User: The target is a PH domain-containing protein from Meloidogyne javanica, and the binder is a designed minibinder.
Target sequence: MSSLIKEGFIQRYKAGFLISNKWKSNYVVLYSDSTLAFFNNRGDGRPVETIYLKNVVPYTCVGFMCDRMPVRRPSLPQGVAVQRLVGIGMDPQASKVHWILFPSEQIL
Starting binder sequence, the first parent sequence: ESIKELKERLQELIDEQGDDDLEFFVVFFELLMKAQYKEDVEEARRKGGKGSEEKIRRIEERAQRKLKEFLEMLIDYLEEEEREEEERRRQ

Here is the predicted structure of the unmutated complex.
């Protein structure tokens, strides 16, 4: 049985707007079976994205190691250190990456 | 320095700064490493055969090394932030 380990707000890179690539707040829930569920708002009943982390660990980079991924990482918000960045590649070529920041509350 | 000692030191720094977001990151990373470790060990045991014990040992060493590097990276980052904050207070 899966149980909730941690939850809270993070920033996720959203490239869905053609002329505006920006960091958006998501509420996330981390479960003991390594599921990471993303919600647009706290209290939403259905996640907008779910990642089974154990399947993508080999393609996941943190901090400065994100610069070694086969794709260029996005620009960080002003004042945010790369040490707070995670790139979750969904395959070995990183053809799709979920970029996540564990920021201080100073994300603009 | 052991992983236990690094975690204790990191937690002290996190608590001093009230950095709940970084605490979440640590929990996230530990779970990530645990999940990968369990899968790799289970696969090595399923395949069995000669050398499986050595393969499991290498999996453990790799997992411990990755976790240690992560903890050290965060400690260095937080200590540098603390040093910069002290410099600002003196000015």
């Amino acid at each position: 049985m899966s149980s909730l380990i941690k939850e809270g707000f993070i920033q996720r890179y959203k490239a869905g707007f053609l002329i505006s690539n920006k960091w958006k707040s998501n509420y996330v829930v981390l479960y003991s079976d390594s599921t990471l569920a993303f919600f647009n708002n706290r209290g939403d009943g259905r996640p907008v994205e779910t990642i089974y982390l154990k399947n993508v660990v080999p393609y996941t980079c943190v901090g400065f190691m994100c610069d070694r991924m086969p794709v260029r990482r996005p620009s960080l918000p002003q004042g945010v250190a790369v040490q707070r960045l995670v790139g979750i590649g969904m395959d070995p070529q990183a053809s799709k990456v979920h970029w996540i920041l564990f920021p201080s509350e100073q994300i603009l | 320095e052991s992983i236990k000692e690094l975690k204790e030191r990191l937690q002290e720094l996190i608590d001093e700064q009230g950095d709940d977001d970084l605490e979440f990151f640590v929990v996230f990373f530990e779970l990530l490493m645990k999940a990968q470790y369990k899968e790799d060990v289970e696969e090595a045991r399923r395949k069995g055969g000669k050398g499986s014990e050595e393969k499991i040992r290498r999996i453990e060493e790799r997992a411990q090394r990755k976790l240690k590097e992560f903890l050290e990276m965060l400690i260095d980052y937080l200590e540098e932030e603390e040093r910069e904050e002290e410099e600002r207070r003196r000015q």
All structures here, and all gains, losses and ties in binding, are computed estimates, not measurements.
Does the double mutation D to E at position 19 and L to V at position 32 reduce binding to the target?

Advisor: Yes, it is predicted to reduce it, and by a lot. In the parent sequence, binder D19 sits in the loop before helix 2 and forms a salt bridge with target R84, while L32, on helix 2, packs against L53, V57 and T60. The mutant has no reliable predicted placement, so its new contacts can't be read. Valine is smaller than leucine and may fill that patch less well, but the two mutations aren't separated. The parent sequence stays.

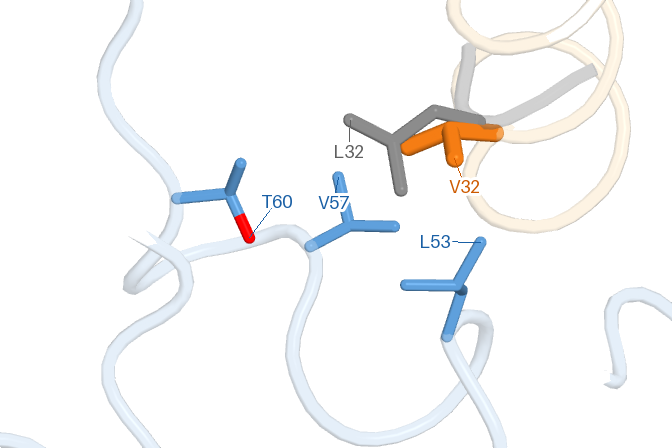
L to V at position 32, near target residues L53, V57 and T60, with the old side chain in gray, the new one in orange and the target in blue. In every panel, a dashed line is a polar contact in that particular model; the description keeps to bonds found in a majority of the models.

User: Is Q to N at position 36 likely to be harmful to binding?

Advisor: Yes, likely very harmful, according to the prediction. Q36 lies on helix 2 and packs on the target's V57 and P58. N36 keeps the amide but is one carbon shorter, and the model can't settle on a docked arrangement. The shorter side chain may not reach the same surface. This mutation was made alone, so the predicted loss belongs to it. The parent sequence is unchanged.

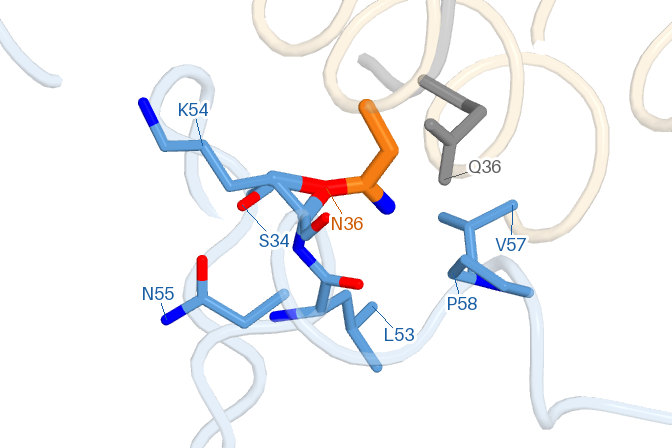
Q to N at position 36, with target residues S34, L53, K54, N55, V57 and P58.

User: How would E to W at position 23 plus V to L at position 27 change the interaction with the target?

Advisor: It would weaken it greatly, by prediction. Both residues are on helix 2 and make only marginal contacts in the parent sequence: E23 with target K6, and V27 with I5, K6 and L30. The mutant's pose is too uncertain to show what W23 and L27 do. One possible reason is that tryptophan replaces a negative charge near the positive K6 with a bulky neutral ring. The parent sequence stays.

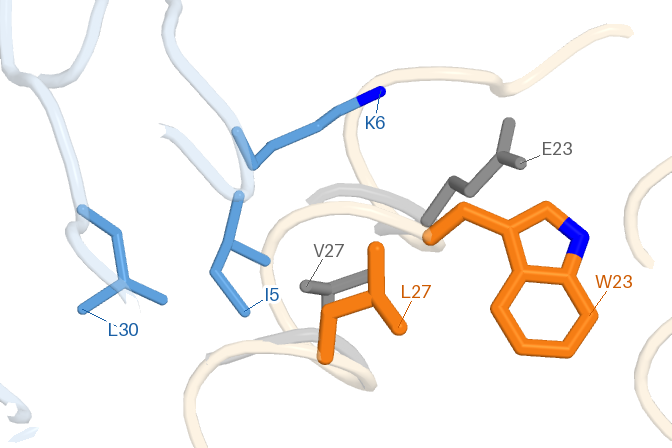
E to W at position 23 and V to L at position 27, with target residues I5, K6 and L30.

User: Is the effect of Q to E at position 36 with M to A at position 73 on affinity positive, negative, or null?

Advisor: Negative, and strongly so in the prediction. Q36 packs on the target's V57 and P58, and M73, on helix 3, packs on Q83. No trustworthy interface is modelled for the mutant. A negative charge may suit nonpolar V57 and P58 poorly, though cutting methionine back to alanine could also contribute. The parent sequence carries on.

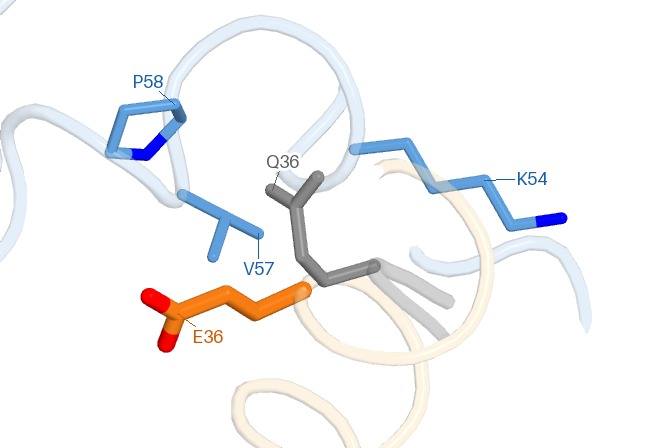
Q to E at position 36, with target residues K54, V57 and P58.

User: Is the variant with F to D at position 24, F to L at 28 and L to V at 32 a poorer binder of the target than the parent sequence?

Advisor: Yes, a much poorer binder, as predicted. All three residues are on helix 2. F24 has the widest reach, touching target K6, E7, G8, I10, V28, L30 and F102; F28 packs on L53, V86 and F102, and L32 on L53, V57 and T60. The mutant's docking is unresolved. Placing a charged aspartate among I10, V28, L30 and F102 is a plausible cause, but the other two mutations may share the blame. The parent sequence is kept.

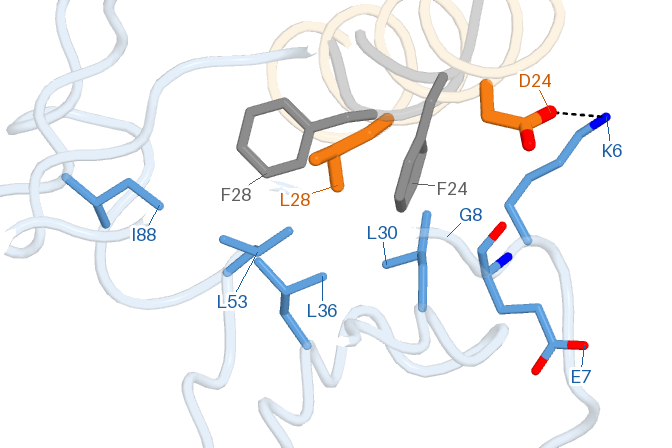
F to D at position 24 and F to L at position 28, with target residues K6, E7, G8, L30, L36, L53 and I88.

User: For binding to the target, is the variant with E to L at position 39 and L to I at position 74 an upgrade or a downgrade?

Advisor: A downgrade, predicted to be large. E39, on helix 2, packs on target K54 and forms a salt bridge with it. L74, on helix 3, has only a passing contact with Q83. The mutant's placement is too unsure to list its contacts, but leucine cannot form a salt bridge, so losing the charge pair with K54 may matter here. The parent sequence stays.

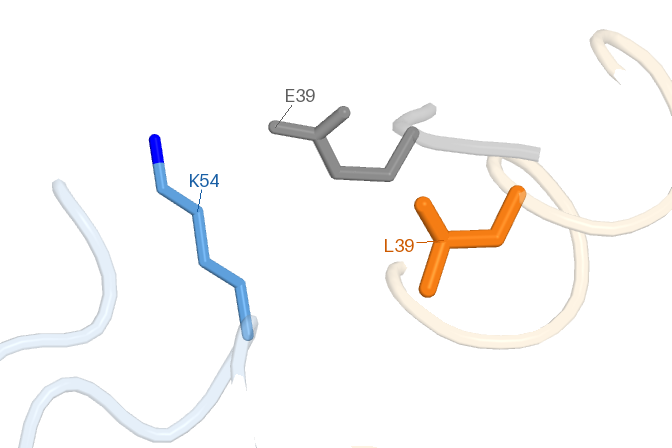
E to L at position 39, with target residue K54.

User: Does V to T at position 27 together with Y to E at position 77 reduce binding to the target?

Advisor: Yes, the prediction is a large reduction. V27 makes slight contact with target I5, K6 and L30. Y77, on helix 3, packs on A81, Q83 and R84 and hydrogen-bonds to R84. With no dependable pose for the mutant, the contacts don't show which mutation does the damage, or how. The parent sequence remains the starting one.

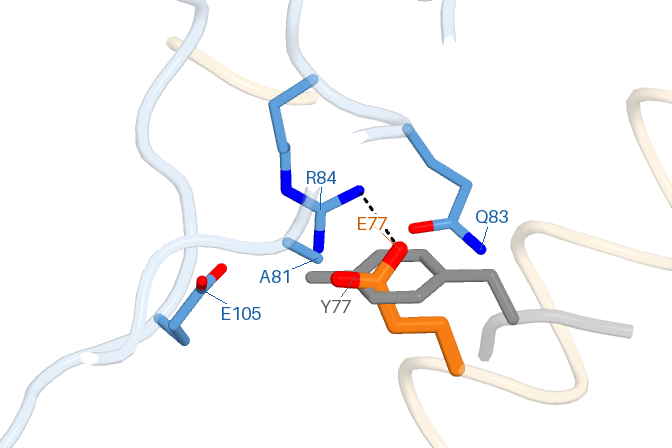
Y to E at position 77, with target residues A81, Q83, R84 and E105.

User: Is K to E at position 38 likely to be harmful to binding?

Advisor: No, likely beneficial, with a large predicted gain. K38, on helix 2, has no steady contact with the target. E38 forms a salt bridge with target K54. The likely reason is charge: a lysine facing a lysine is replaced by an opposite charge. Nearby, D21 gains packing on F102, F28 on I88 and L31 on I5, while L32 loses L53. The mutation stands alone, so the gain is its own. K38E is carried forward into the new parent sequence.

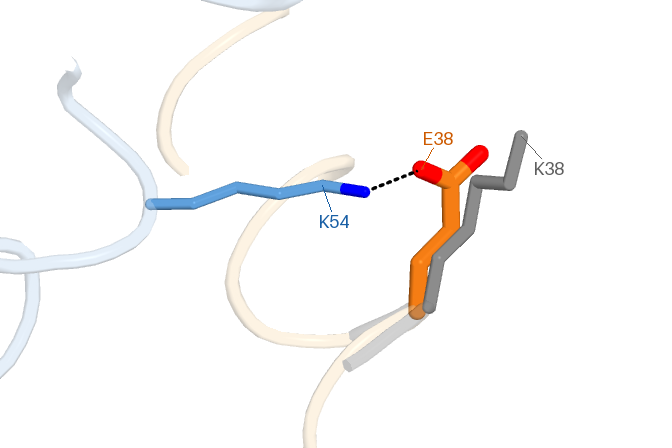
K to E at position 38, with target residue K54.

User: On that new parent sequence, how would F to Q at position 25 and F to M at position 28 change the interaction with the target?

Advisor: It would plainly weaken it, by prediction. F25 packs on the target's V62, R84, V86 and F102; Q25 keeps V86 and F102 and hydrogen-bonds to the backbone of Q83. M28 keeps L53, V86 and F102, and trades I88 for L30 and L36. E23 even gains a salt bridge with K6, and L32 swaps T60 for L53. A polar amide may be a poor stand-in for an aromatic ring at position 25, but the pair can't be separated. The parent sequence, with K38E, stays.

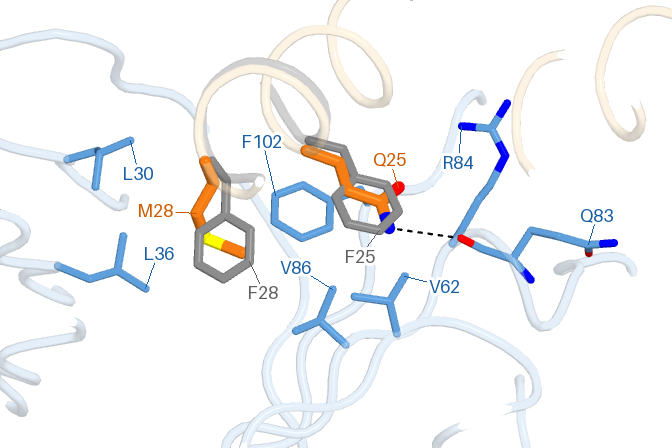
F to Q at position 25 and F to M at position 28, with target residues L30, L36, V62, Q83, R84, V86 and F102.

User: Is the effect of F to L at position 24, F to A at 28 and L to N at 74 on affinity positive, negative, or null?

Advisor: Negative, with a large predicted loss. F24 spans target K6, E7, G8, I10, V28, L30 and F102, F28 packs on L53, V86, I88 and F102, and L74 only grazes Q83. The mutant has no clear modelled interface. Two aromatic rings give way to smaller side chains, which probably leaves the nonpolar surface less well covered. The parent sequence is unchanged.

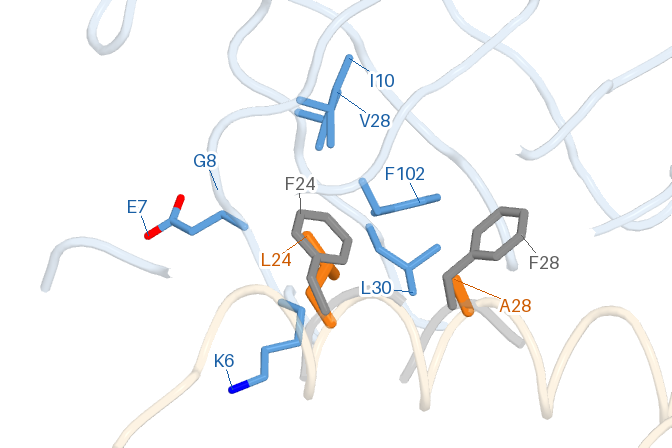
F to L at position 24 and F to A at position 28, with target residues K6, E7, G8, I10, V28, L30 and F102.

User: Is the variant with F to L at position 25, V to I at 27 and E to V at 39 a poorer binder of the target than the parent sequence?

Advisor: No, it is predicted to be a better binder, by a plain margin. L25 keeps F102 but gives up V62, R84 and V86, and I27 still packs on K6. In this parent sequence E39 has no steady target contact; V39 packs on K54, and E38 adds packing there to its salt bridge. The better cover around K54 may outweigh the losses at position 25, though no single mutation can be credited. All three are carried forward.

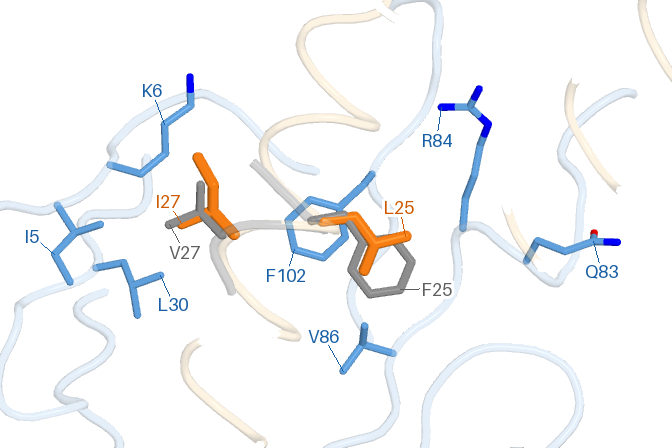
F to L at position 25 and V to I at position 27, with target residues I5, K6, L30, Q83, R84, V86 and F102.

User: For binding to the target, is the E to D variant at position 38 an upgrade or a downgrade?

Advisor: Neither; the prediction is a sideways move. D38 packs on target K54 and keeps the salt bridge, just as E38 does. Both side chains are negatively charged, which probably matters more here than the small difference in length. The parent sequence keeps E38.

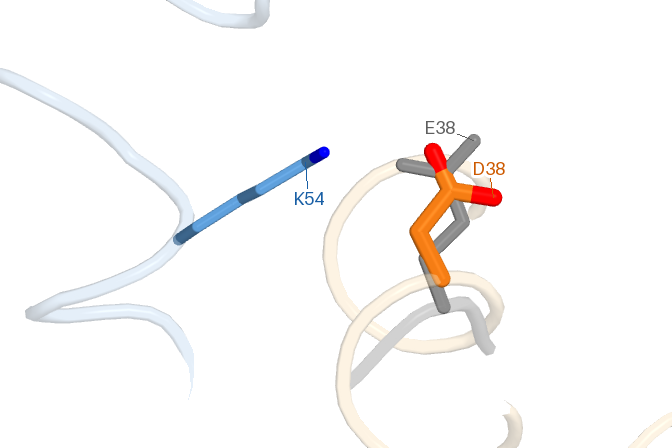
E to D at position 38, with target residue K54.

User: Does F to Y at position 24 with L to F at position 78 reduce binding to the target?

Advisor: Yes, it is predicted to reduce it plainly. Y24 still packs on target K6, E7, G8, I10, L30 and F102, and its packing on V28 becomes a hydrogen bond to that residue's backbone. On helix 3, L78 loses its faint contact with R84 on becoming phenylalanine. L22 also lets go of R84, and F28 of I88. With so much of the F24 contact kept, these changes don't fully explain the loss. The parent sequence stays.

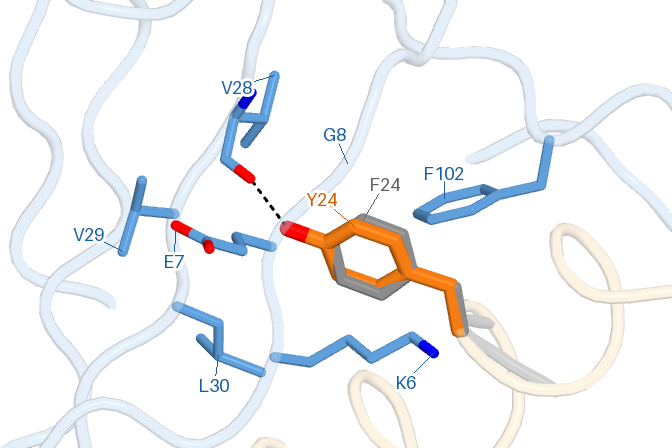
F to Y at position 24, with target residues K6, E7, G8, V28, V29, L30 and F102.

User: Is E to F at position 38 plus F to V at position 70 likely to be harmful to binding?

Advisor: Yes, likely very harmful, as modelled. F38 has no steady contact, so both the packing and the salt bridge with target K54 disappear. On helix 3, V70 still packs on V62 and adds M65. D20 gains a salt bridge with K6, and L25 gains V62 and R84, yet the variant is far worse. Losing the charge partner of K54 is a likely factor, though F70V may add to it. The parent sequence is kept.

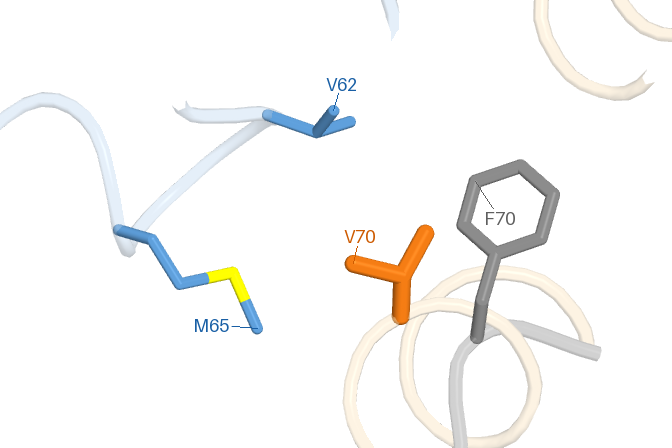
F to V at position 70, with target residues V62 and M65.

User: How would F to I at position 28 and Q to H at position 36 change the interaction with the target?

Advisor: It would weaken it greatly, the prediction says. F28 touches target L53, V86, I88 and F102; I28 keeps only F102. H36 still packs on V57, as Q36 does. F24 also loses G8 and I10, and E38 its packing on K54, against a new D20 salt bridge with K6 and L25 packing on R84. Isoleucine, smaller and without a ring, probably covers less of the surface, but Q36H can't be cleared. The parent sequence stays.

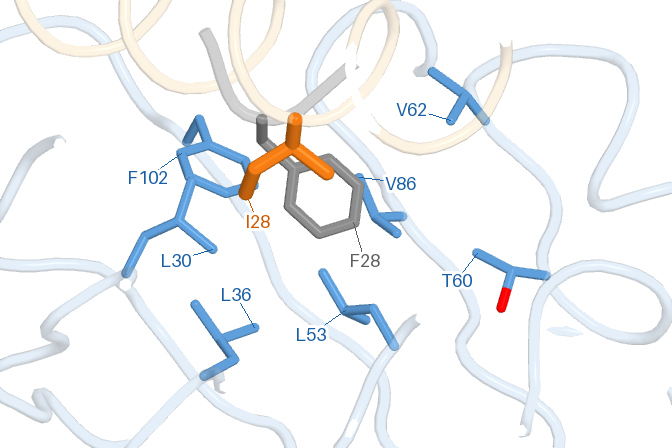
F to I at position 28, with target residues L30, L36, L53, T60, V62, V86 and F102.

User: Is the effect of L to I at position 22, L to Y at 25 and F to Y at 28 on affinity positive, negative, or null?

Advisor: Null, by prediction. I22 packs on target R84 as L22 does. Y25 gains hydrogen bonds to the backbone of Q83 and L85 and packs on R84, V86 and F102, where L25 has only F102. Y28 keeps L53, V86 and F102 but loses I88, and F70 loses V62. The gains at position 25 may be offset by the losses elsewhere. The parent sequence is unchanged.

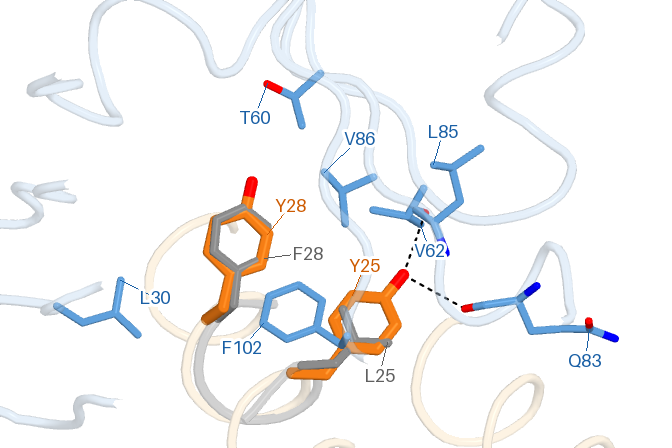
L to Y at position 25 and F to Y at position 28, with target residues L30, T60, V62, Q83, L85, V86 and F102.

User: Is the variant with D to T at position 21 and Y to N at position 77 a poorer binder of the target than the parent sequence?

Advisor: No, it is predicted to be an equivalent binder. D21, early in helix 2, packs on the target's F102 and P103; T21 keeps F102 and hydrogen-bonds to the backbone of P103. N77 retains only Q83, losing A81 and both the packing and the hydrogen bond with R84. F28 also loses F102. The new bond at position 21 may compensate for some of this. The parent sequence stays.

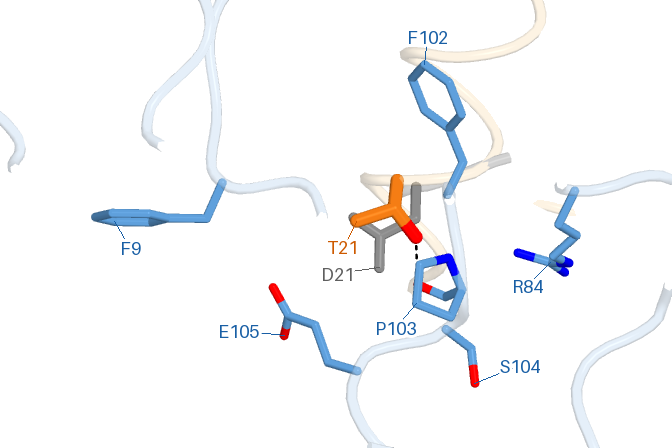
D to T at position 21, with target residues F9, R84, F102, P103, S104 and E105.

User: For binding to the target, is the variant with D to Q at position 21 and I to A at position 59 an upgrade or a downgrade?

Advisor: An upgrade, by a plain predicted margin. Q21 keeps the packing on target F102 and P103 and adds a hydrogen bond to the backbone of F9. Position 59, on helix 3, has no steady target contact before or after. F28 loses F102. The longer, uncharged glutamine may account for the gain through its extra bond, but an indirect effect of I59A can't be excluded. Both mutations join the parent sequence.

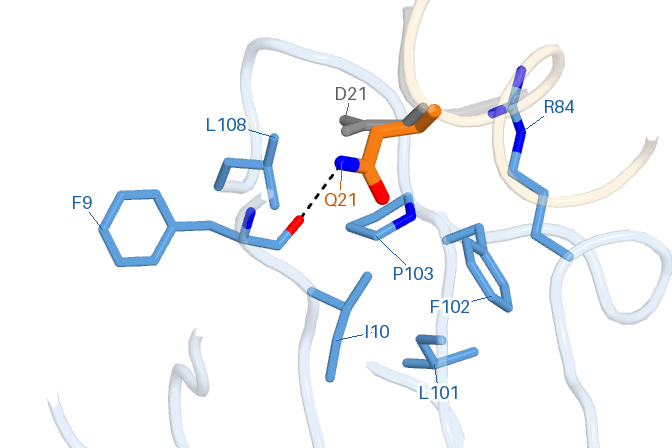
D to Q at position 21, with target residues F9, I10, R84, L101, F102, P103 and L108.

User: Does L to Y at position 32, with A to I at 35 and V to L at 39, reduce binding to the target?

Advisor: No, binding is predicted to hold. Y32 keeps target V57 and T60, adds V62 and hydrogen-bonds to the backbone of T60. I35 trades L53 for V57 while keeping K54, and L39 leaves K54 for V57 and P58. E23 gains a salt bridge with K6, and L25 packs on R84. Against that, E38 loses its packing and salt bridge with K54, and K34 its hydrogen bond to the backbone of S32. Gains and losses seem to cancel. The parent sequence stays.

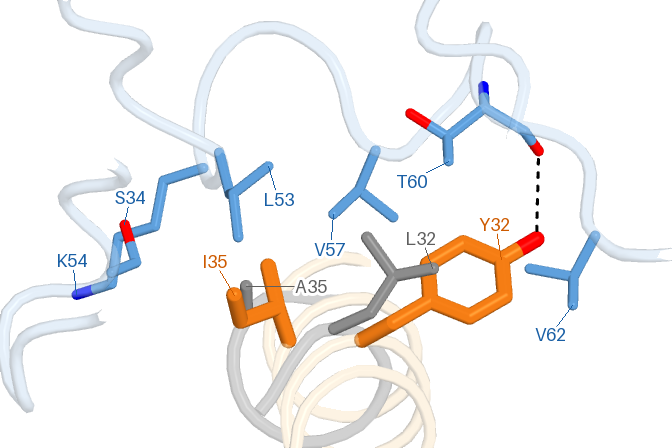
L to Y at position 32 and A to I at position 35, with target residues S34, L53, K54, V57, T60 and V62.

User: Which sequence comes out best overall?

Advisor: The last parent sequence, carrying D21Q, F25L, V27I, K38E, E39V and I59A. It is predicted to bind far more strongly than the starting one.
Final binder sequence: ESIKELKERLQELIDEQGDDQLEFLVIFFELLMKAQYEVDVEEARRKGGKGSEEKIRRAEERAQRKLKEFLEMLIDYLEEEEREEEERRRQ

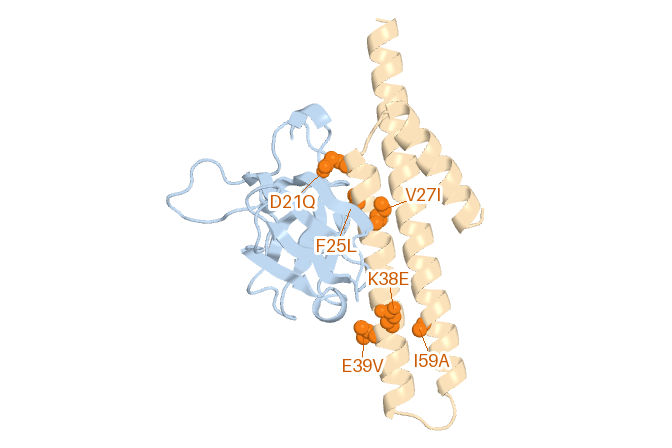
The final complex, with the target in pale blue, the binder in pale orange and the side chains that differ from the start as orange spheres.

User: So what does this target want from a binder?

Advisor: The predictions favor a mostly nonpolar helix 2 with well-placed charges, supported by helix 3. At position 24, keep phenylalanine against I10, V28, L30 and F102: aspartate, leucine and tyrosine all came out worse, though always alongside other mutations. Position 28 also favors an aromatic. Tyrosine appeared in a neutral variant, while leucine, methionine, alanine and isoleucine appeared only in weaker ones. Position 25 is looser: leucine and tyrosine are tolerated in combinations, but glutamine came with a loss.

The clearest lesson is K54, which wants a negative charge at position 38. Glutamate gave a large predicted gain on its own, and aspartate matched it. With that charge in place, position 39 can be nonpolar; before it was there, replacing E39 with leucine came with a large loss.

Keep glutamine at position 36, beside V57. Asparagine alone was far worse, and glutamate and histidine came with large losses too. At position 32, leucine is a sound choice and tyrosine may serve, but avoid valine. At position 21, glutamine looks best, reaching F9, F102 and P103. On helix 3, F70, M73 and Y77 make the contacts, with V62, Q83 and R84 among their partners. Their importance is less certain, since each was changed only in company, and Y77N cost nothing overall.